# Designing a minibinder against ZraR

This site poses a double chemical problem: exposed strand backbone needs hydrogen-bond partners, while the nonpolar side chains beside it need shelter from water. The target is ZraR, a transcriptional regulatory protein from the Burkholderia cepacia complex, and the binder has 73 residues.

Target sequence: MRSLGGEAREFASGPAFLASDVVSRTGCLICDLQMPEMDGLEVLAEMEARSLHIPTLLVTAFVSARASERVRASTALCLLEKPIDAQELEGWLARALGYG

Starting binder: RSVRVRFAGGFAFVLVDDELPPFDARPLFTPSARPRLVALVLEGPGDPEYARRFDELSDAELERIGREWRRAQ

Predicted structure:
């Protein structure tokens, strides 16, 4: 059985993450929907174009019907509204990492 | 298996516990503080002592840890 001793890495942008040395080792991505240069859905589309299937939780300051529709049409696991509830995050992280 | 999350000082701390070595409870931040992208990396050192102390640390101690983690990024 493979150990999941892990760490968290923070990136200021989608391009910074996508160019990083951790992309191939990332088990779960937590990503703002609205970011400068490349939004969270564009990050997902780029990962898909590279055949990377990283479980992704998108987050936003404001949930709208349009944002929800766009996220449902994507490969993201969910769209979470800020401020993020700890128990909700626990549930989604467990699902993303394949626990429970 | 379980995942625990605790927020302090604009950081989220994640602990993965149970039948596996715990996920190092490294700081995440809540995205409400900044637009950010956080990658949970599957391969890295785990610290079982940190995992056992996770619930014993105060919010102030967690905030200090989060600030140190951010400086090291």
């Amino acid at each position: 059985m493979r150990s999941l001793g892990g760490e968290a890495r923070e990136f200021a942008s989608g391009p910074a993450f996508l160019a990083s040395d951790v992309v191939s080792r990332t088990g779960c991505l937590i990503c703002d929907l609205q970011m400068p240069e490349m939004d969270g859905l564009e990050v997902l589309a780029e990962m898909e174009a590279r055949s990377l299937h990283i479980p992704t939780l998108l987050v936003t300051a404001f949930v709208s019907a349009r944002a929800s529709e766009r996220v449902r049409a994507s490969t993201a696991l969910c769209l979470l509204e800020k401020p993020i509830d700890a128990q909700e995050l626990e549930g989604w992280l467990a699902r993303a990492l394949g626990y429970g | 298996r379980s995942v625990r999350v605790r927020f302090a000082g604009g950081f989220a701390f994640v602990l993965v516990d149970d039948e596996l070595p715990p996920f190092d409870a490294r700081p995440l931040f809540t995205p409400s503080a900044r637009p950010r992208l956080v990658a949970l990396v599957l391969e890295g050192p785990g610290d079982p002592e940190y995992a056992r102390r996770f619930d014993e640390l105060s919010d102030a101690e967690l905030e200090r840890i989060g600030r140190e983690w951010r400086r090291a990024q």

All structures and changes in binding described here are computed, not measured.

The binder's fourth strand initially runs between two target strands, bonding to both, while its first two strands cover a target helix. Each candidate carries two binder mutations and is compared with the parent sequence, the best design so far. Mutations carry forward only where stated, and residues belong to the binder unless marked as the target's.

## F to H at position 23, A to L at position 39

In this binder, the pair reduces predicted binding, and no reliable pose emerges. F23 has no steady target contact in the parent, whereas A39 sits against target F17 and T26. Leucine may be too large there.

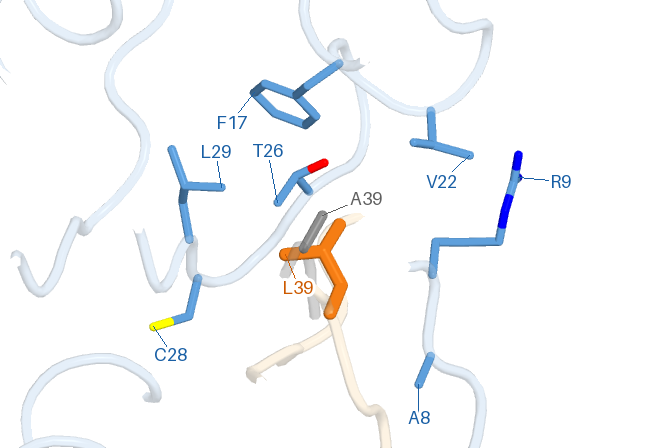
A to L at position 39 near target F17 and T26, with old side chains gray, new ones orange and target residues blue. In every panel, a dashed line is a polar contact in that particular model; only those that persist from model to model count as bonds in the text.

## F to T at position 23, L to Y at position 37

The modelled effect on binding is detrimental, and the binder's placement is uncertain. The parent's L37 nestles among target F11, F17, L29, C31 and M35, a largely nonpolar pocket that may not accommodate tyrosine's ring and hydroxyl.

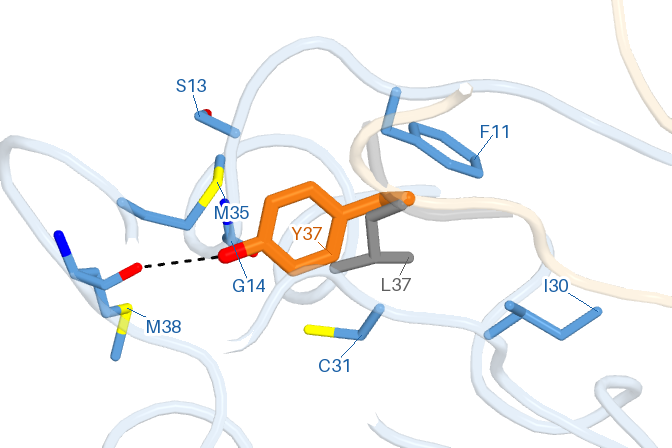
L to Y at position 37 near target F11, C31 and M35.

## P to F at position 35, V to A at position 38

Binding holds about steady, per the model. F35 touches target I30 where proline touched target D32. A38 retains valine's backbone bond to target I30, which needs no particular side chain.

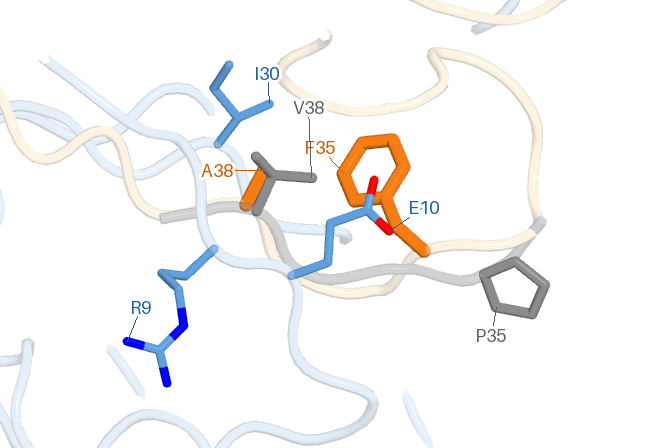
P to F at position 35 and V to A at position 38 near target I30, with the old binder overlaid on the new pose.

## E to H at position 19, F to L at position 29

The complex is predicted to form far more readily, and this candidate becomes the parent sequence. Neither old residue had a steady target contact. H19 now meets target G5, L29 grazes target P83 and I84, and D17 gains a hydrogen bond to target Y99. Such modest contacts hardly explain so large a gain.

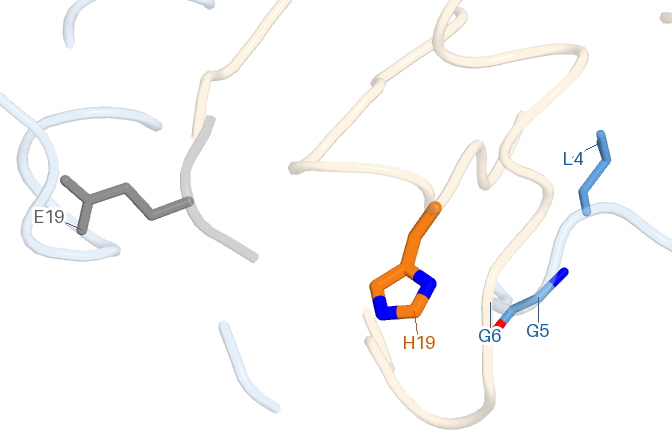
E to H at position 19 near target L4, G5 and G6, with the old binder overlaid on the new pose.

## R to L at position 4, W to F at position 69

These mutations are expected to lower affinity sharply, and the pose is unresolved. Leucine cannot replace R4's salt bridge with target E90. W69 only brushes target M1, though shrinking it could disturb the binder's own fold.

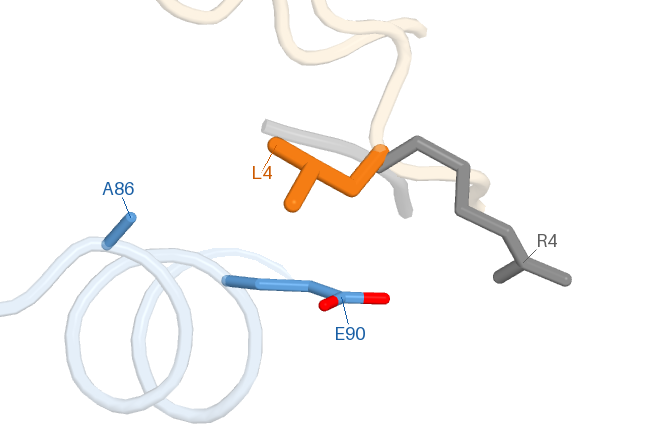
R to L at position 4 near target A86 and E90.

## L to S at position 29, R to W at position 36

The predicted consequence for complex formation is little or no difference. S29 still grazes target P83. W36 keeps arginine's backbone bonds to target D32 and adds contact with target I30, suggesting that the backbone matters most here.

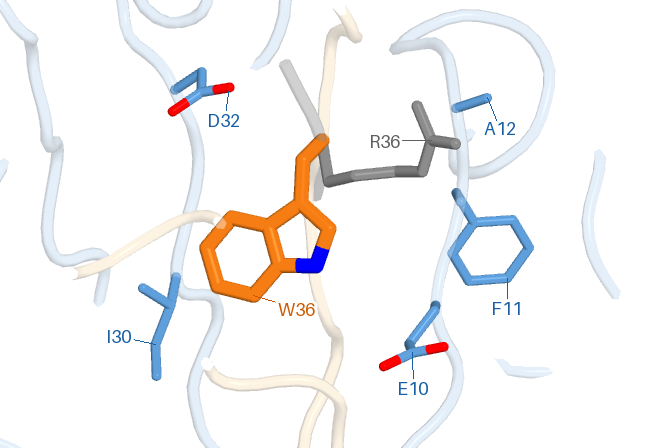
R to W at position 36 near target I30 and D32.

## L to W at position 40, E to D at position 43

This pair reduces predicted binding. W40 keeps leucine's contacts with target A8 and C28 and also reaches target I30 and L93, while D43 preserves the salt bridge to target R25. The indole may crowd this space despite its extra contacts.

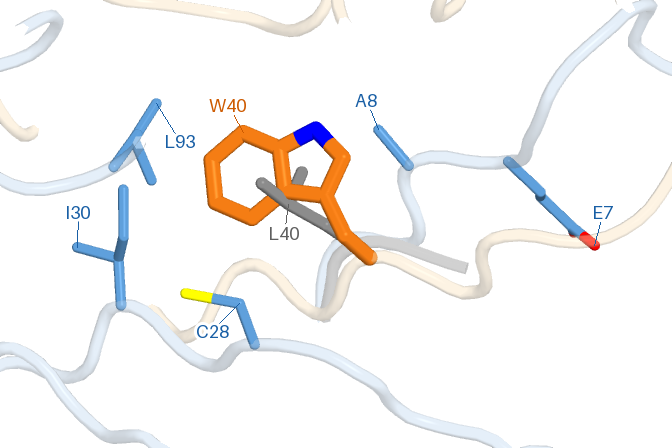
L to W at position 40 near target A8, C28, I30 and L93.

## H to E at position 19, P to A at position 21

The modelled effect is favorable, and this candidate becomes the parent sequence. The restored E19 touches target G5 as histidine did. Position 21 shifts from target E7 and A8 to target G6 and E7, and L20 gains a backbone bond to target G6. Removing proline plausibly lets the strand pair better.

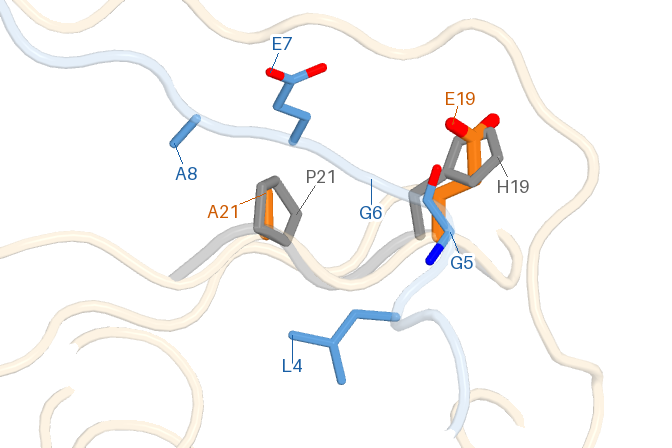
H to E at position 19 and P to A at position 21 near target G5, G6 and E7.

## V to Y at position 5, V to T at position 16

Binding drops steeply, per the model, with no dependable pose. In the parent, V5 rests against target A86, L89 and E90, and V16 against target L97 and Y99. Added bulk at the first site or polarity at the second could spoil this helix contact.

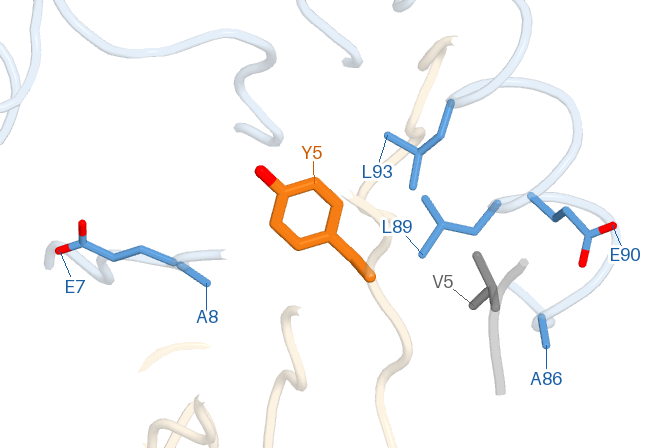
V to Y at position 5 near target A86, L89 and E90, with the variant overlaid on the earlier pose.

## T to E at position 30, L to I at position 37

The complex is predicted to form more readily, and this candidate becomes the parent sequence. E30, like threonine, only skims target K82. I37 keeps the backbone bond to target F11 and contacts with target F17, L29, C31 and M35, but drops leucine's packing against target F11, S13 and G14. Its beta-branched shape may suit the strand better.

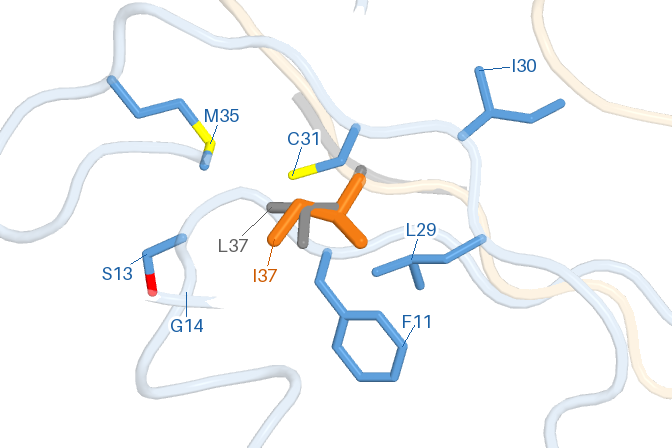
L to I at position 37 near target F11, L29, C31 and M35.

## L to Y at position 28, D to Q at position 47

These mutations are expected to lower affinity. Y28 trades leucine's side-chain contact with target I84 for target I30, and Q47 bonds to target S3, which aspartate only grazed. V5 loses target A86 and L89, so the larger ring may displace the binder.

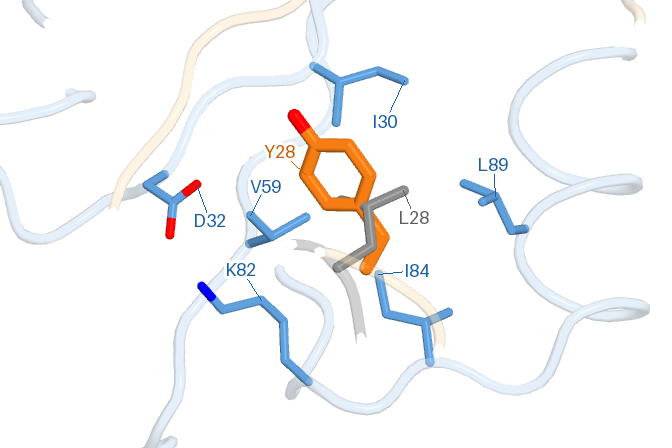
L to Y at position 28 near target I30, V59 and I84.

## L to Q at position 20, I to L at position 37

The predicted consequence is a large loss. Q20 stays against target L4 but loses the backbone bond to target G6. L37 regains its wider contacts, including target S13 and G14. Weaker strand pairing could contribute, but the mutations' effects cannot be separated.

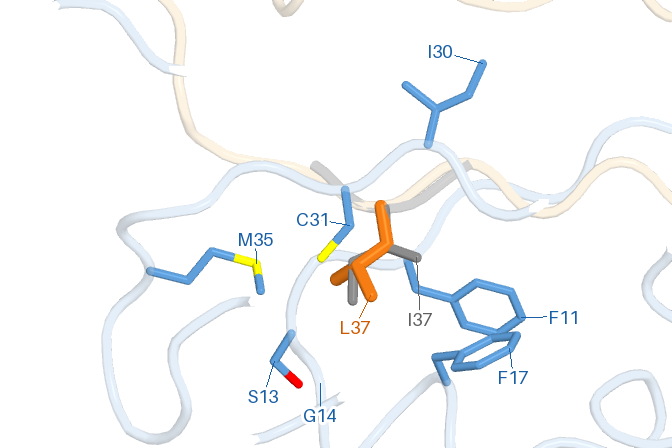
I to L at position 37 near target F11, S13, G14 and F17.

## A to Y at position 21, I to L at position 65

The pair reduces predicted binding. Alanine lay against target G6 and E7, whereas Y21 only grazes target G6 and L20 loses its hold on target L4. The ring may pry the strands apart. Position 65 loses only a faint contact with target M1.

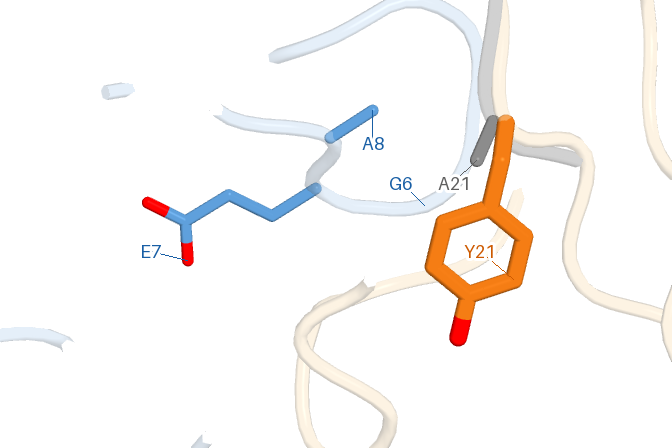
A to Y at position 21 near target G6, E7 and A8.

## R to S at position 36, I to P at position 37

The modelled effect is detrimental. S36 loses the backbone-to-backbone bond with target D32, while P37 stays bonded to target F11 but loses target L29. Proline, rigid and lacking an amide hydrogen, probably distorts this strand.

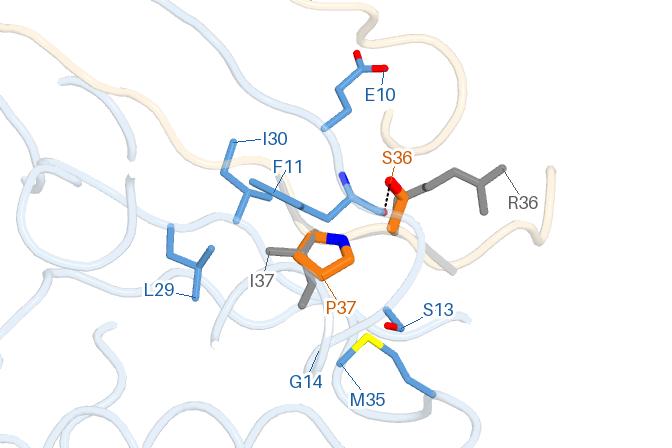
R to S at position 36 and I to P at position 37 near target F11, L29 and M35.

## F to M at position 7, L to K at position 40

Binding drops sharply, per the model. M7 loses phenylalanine's contacts with target D85 and L89. K40 keeps its backbone bonds but leaves target A8 and L93 for target L97. A charge is probably costly in these nonpolar surroundings.

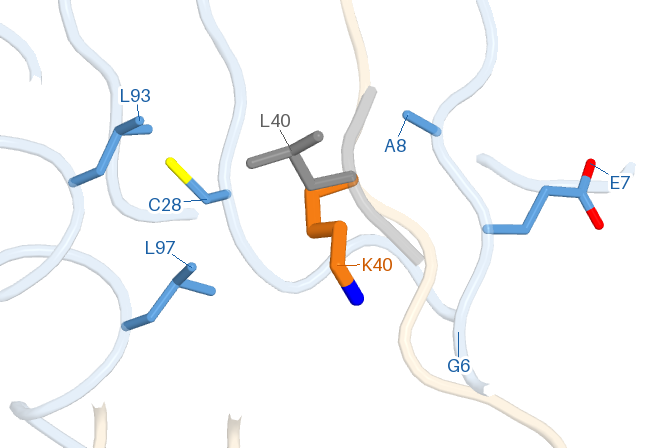
L to K at position 40 near target A8, L93 and L97.

## E to S at position 19, L to M at position 29

The complex is predicted to form about as readily. S19 touches target G5 as glutamate did, and M29 meets target A86 instead of grazing target P83 and I84. Both positions appear tolerant.

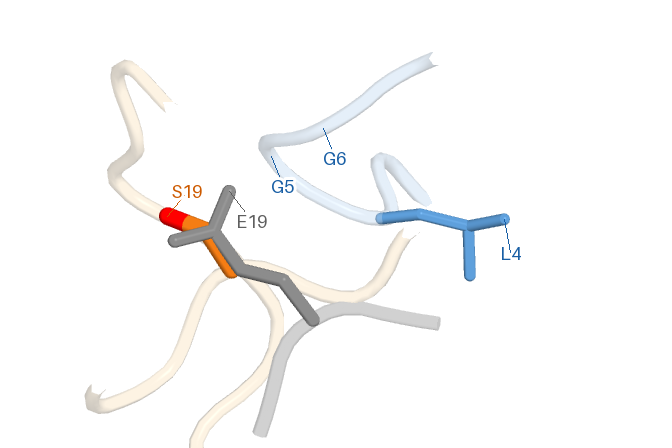
E to S at position 19 near target L4, G5 and G6.

## V to I at position 14, L to M at position 40

These mutations are expected to lower affinity greatly. I14 touches target L93 just as valine did. M40 contacts target C28 but loses target A8 and L93, suggesting that leucine's branched shape matters as well as its hydrophobicity.

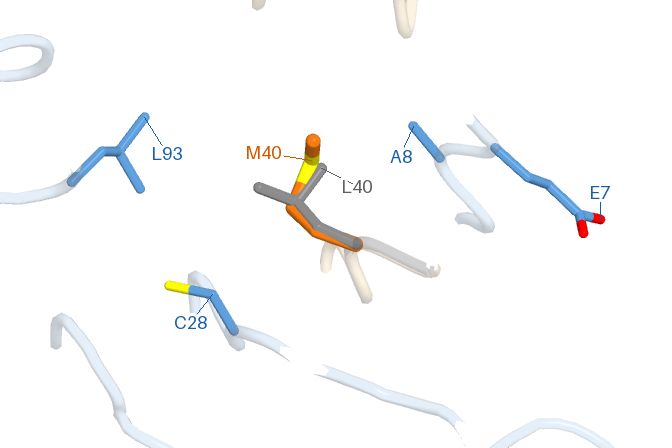
L to M at position 40 near target A8, C28 and L93.

## What this target wants from a binder

The best design overall carries P to A at position 21, F to L at position 29, T to E at position 30 and L to I at position 37. Its interface is modelled with confidence, and its predicted binding is far better than the starting binder's.

Final binder: RSVRVRFAGGFAFVLVDDELAPFDARPLLEPSARPRIVALVLEGPGDPEYARRFDELSDAELERIGREWRRAQ

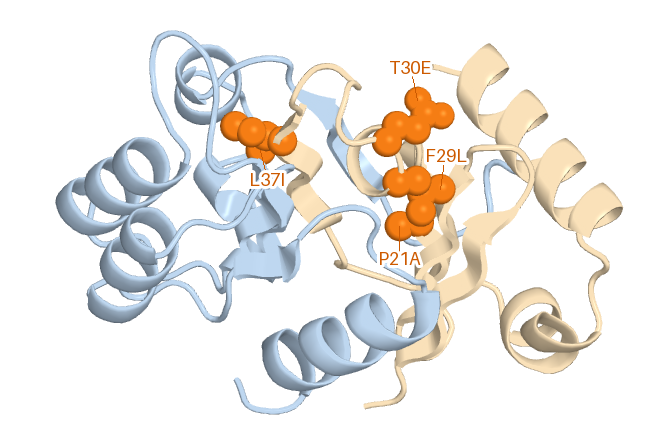
The final complex, with the target pale blue, the binder pale orange and side chains that differ from the start as orange spheres.

Because mutations come in pairs, preferences at single positions are inferences. The predictions favor backbone pairing from positions 36 to 41 to both flanking target strands, with isoleucine at 37 in the pocket by target F17, alanine at 39 and leucine at 40. They also favor L20 and a small, non-proline residue at 21 along target L4 to E7, and L28 against target V59 and I84. Nonpolar V3, V5, F7, V14 and V16 cover the target helix from A86 to L97, with R4 best retained.

Positions 19, 35 and 38 appear more forgiving, as does 29 among the non-aromatic residues tried. The predictions argue against large rings at 5, 21, 28, 37 and 40, proline in the paired strands, and lysine or methionine at 40, and extra contacts alone are no reason to choose a larger side chain.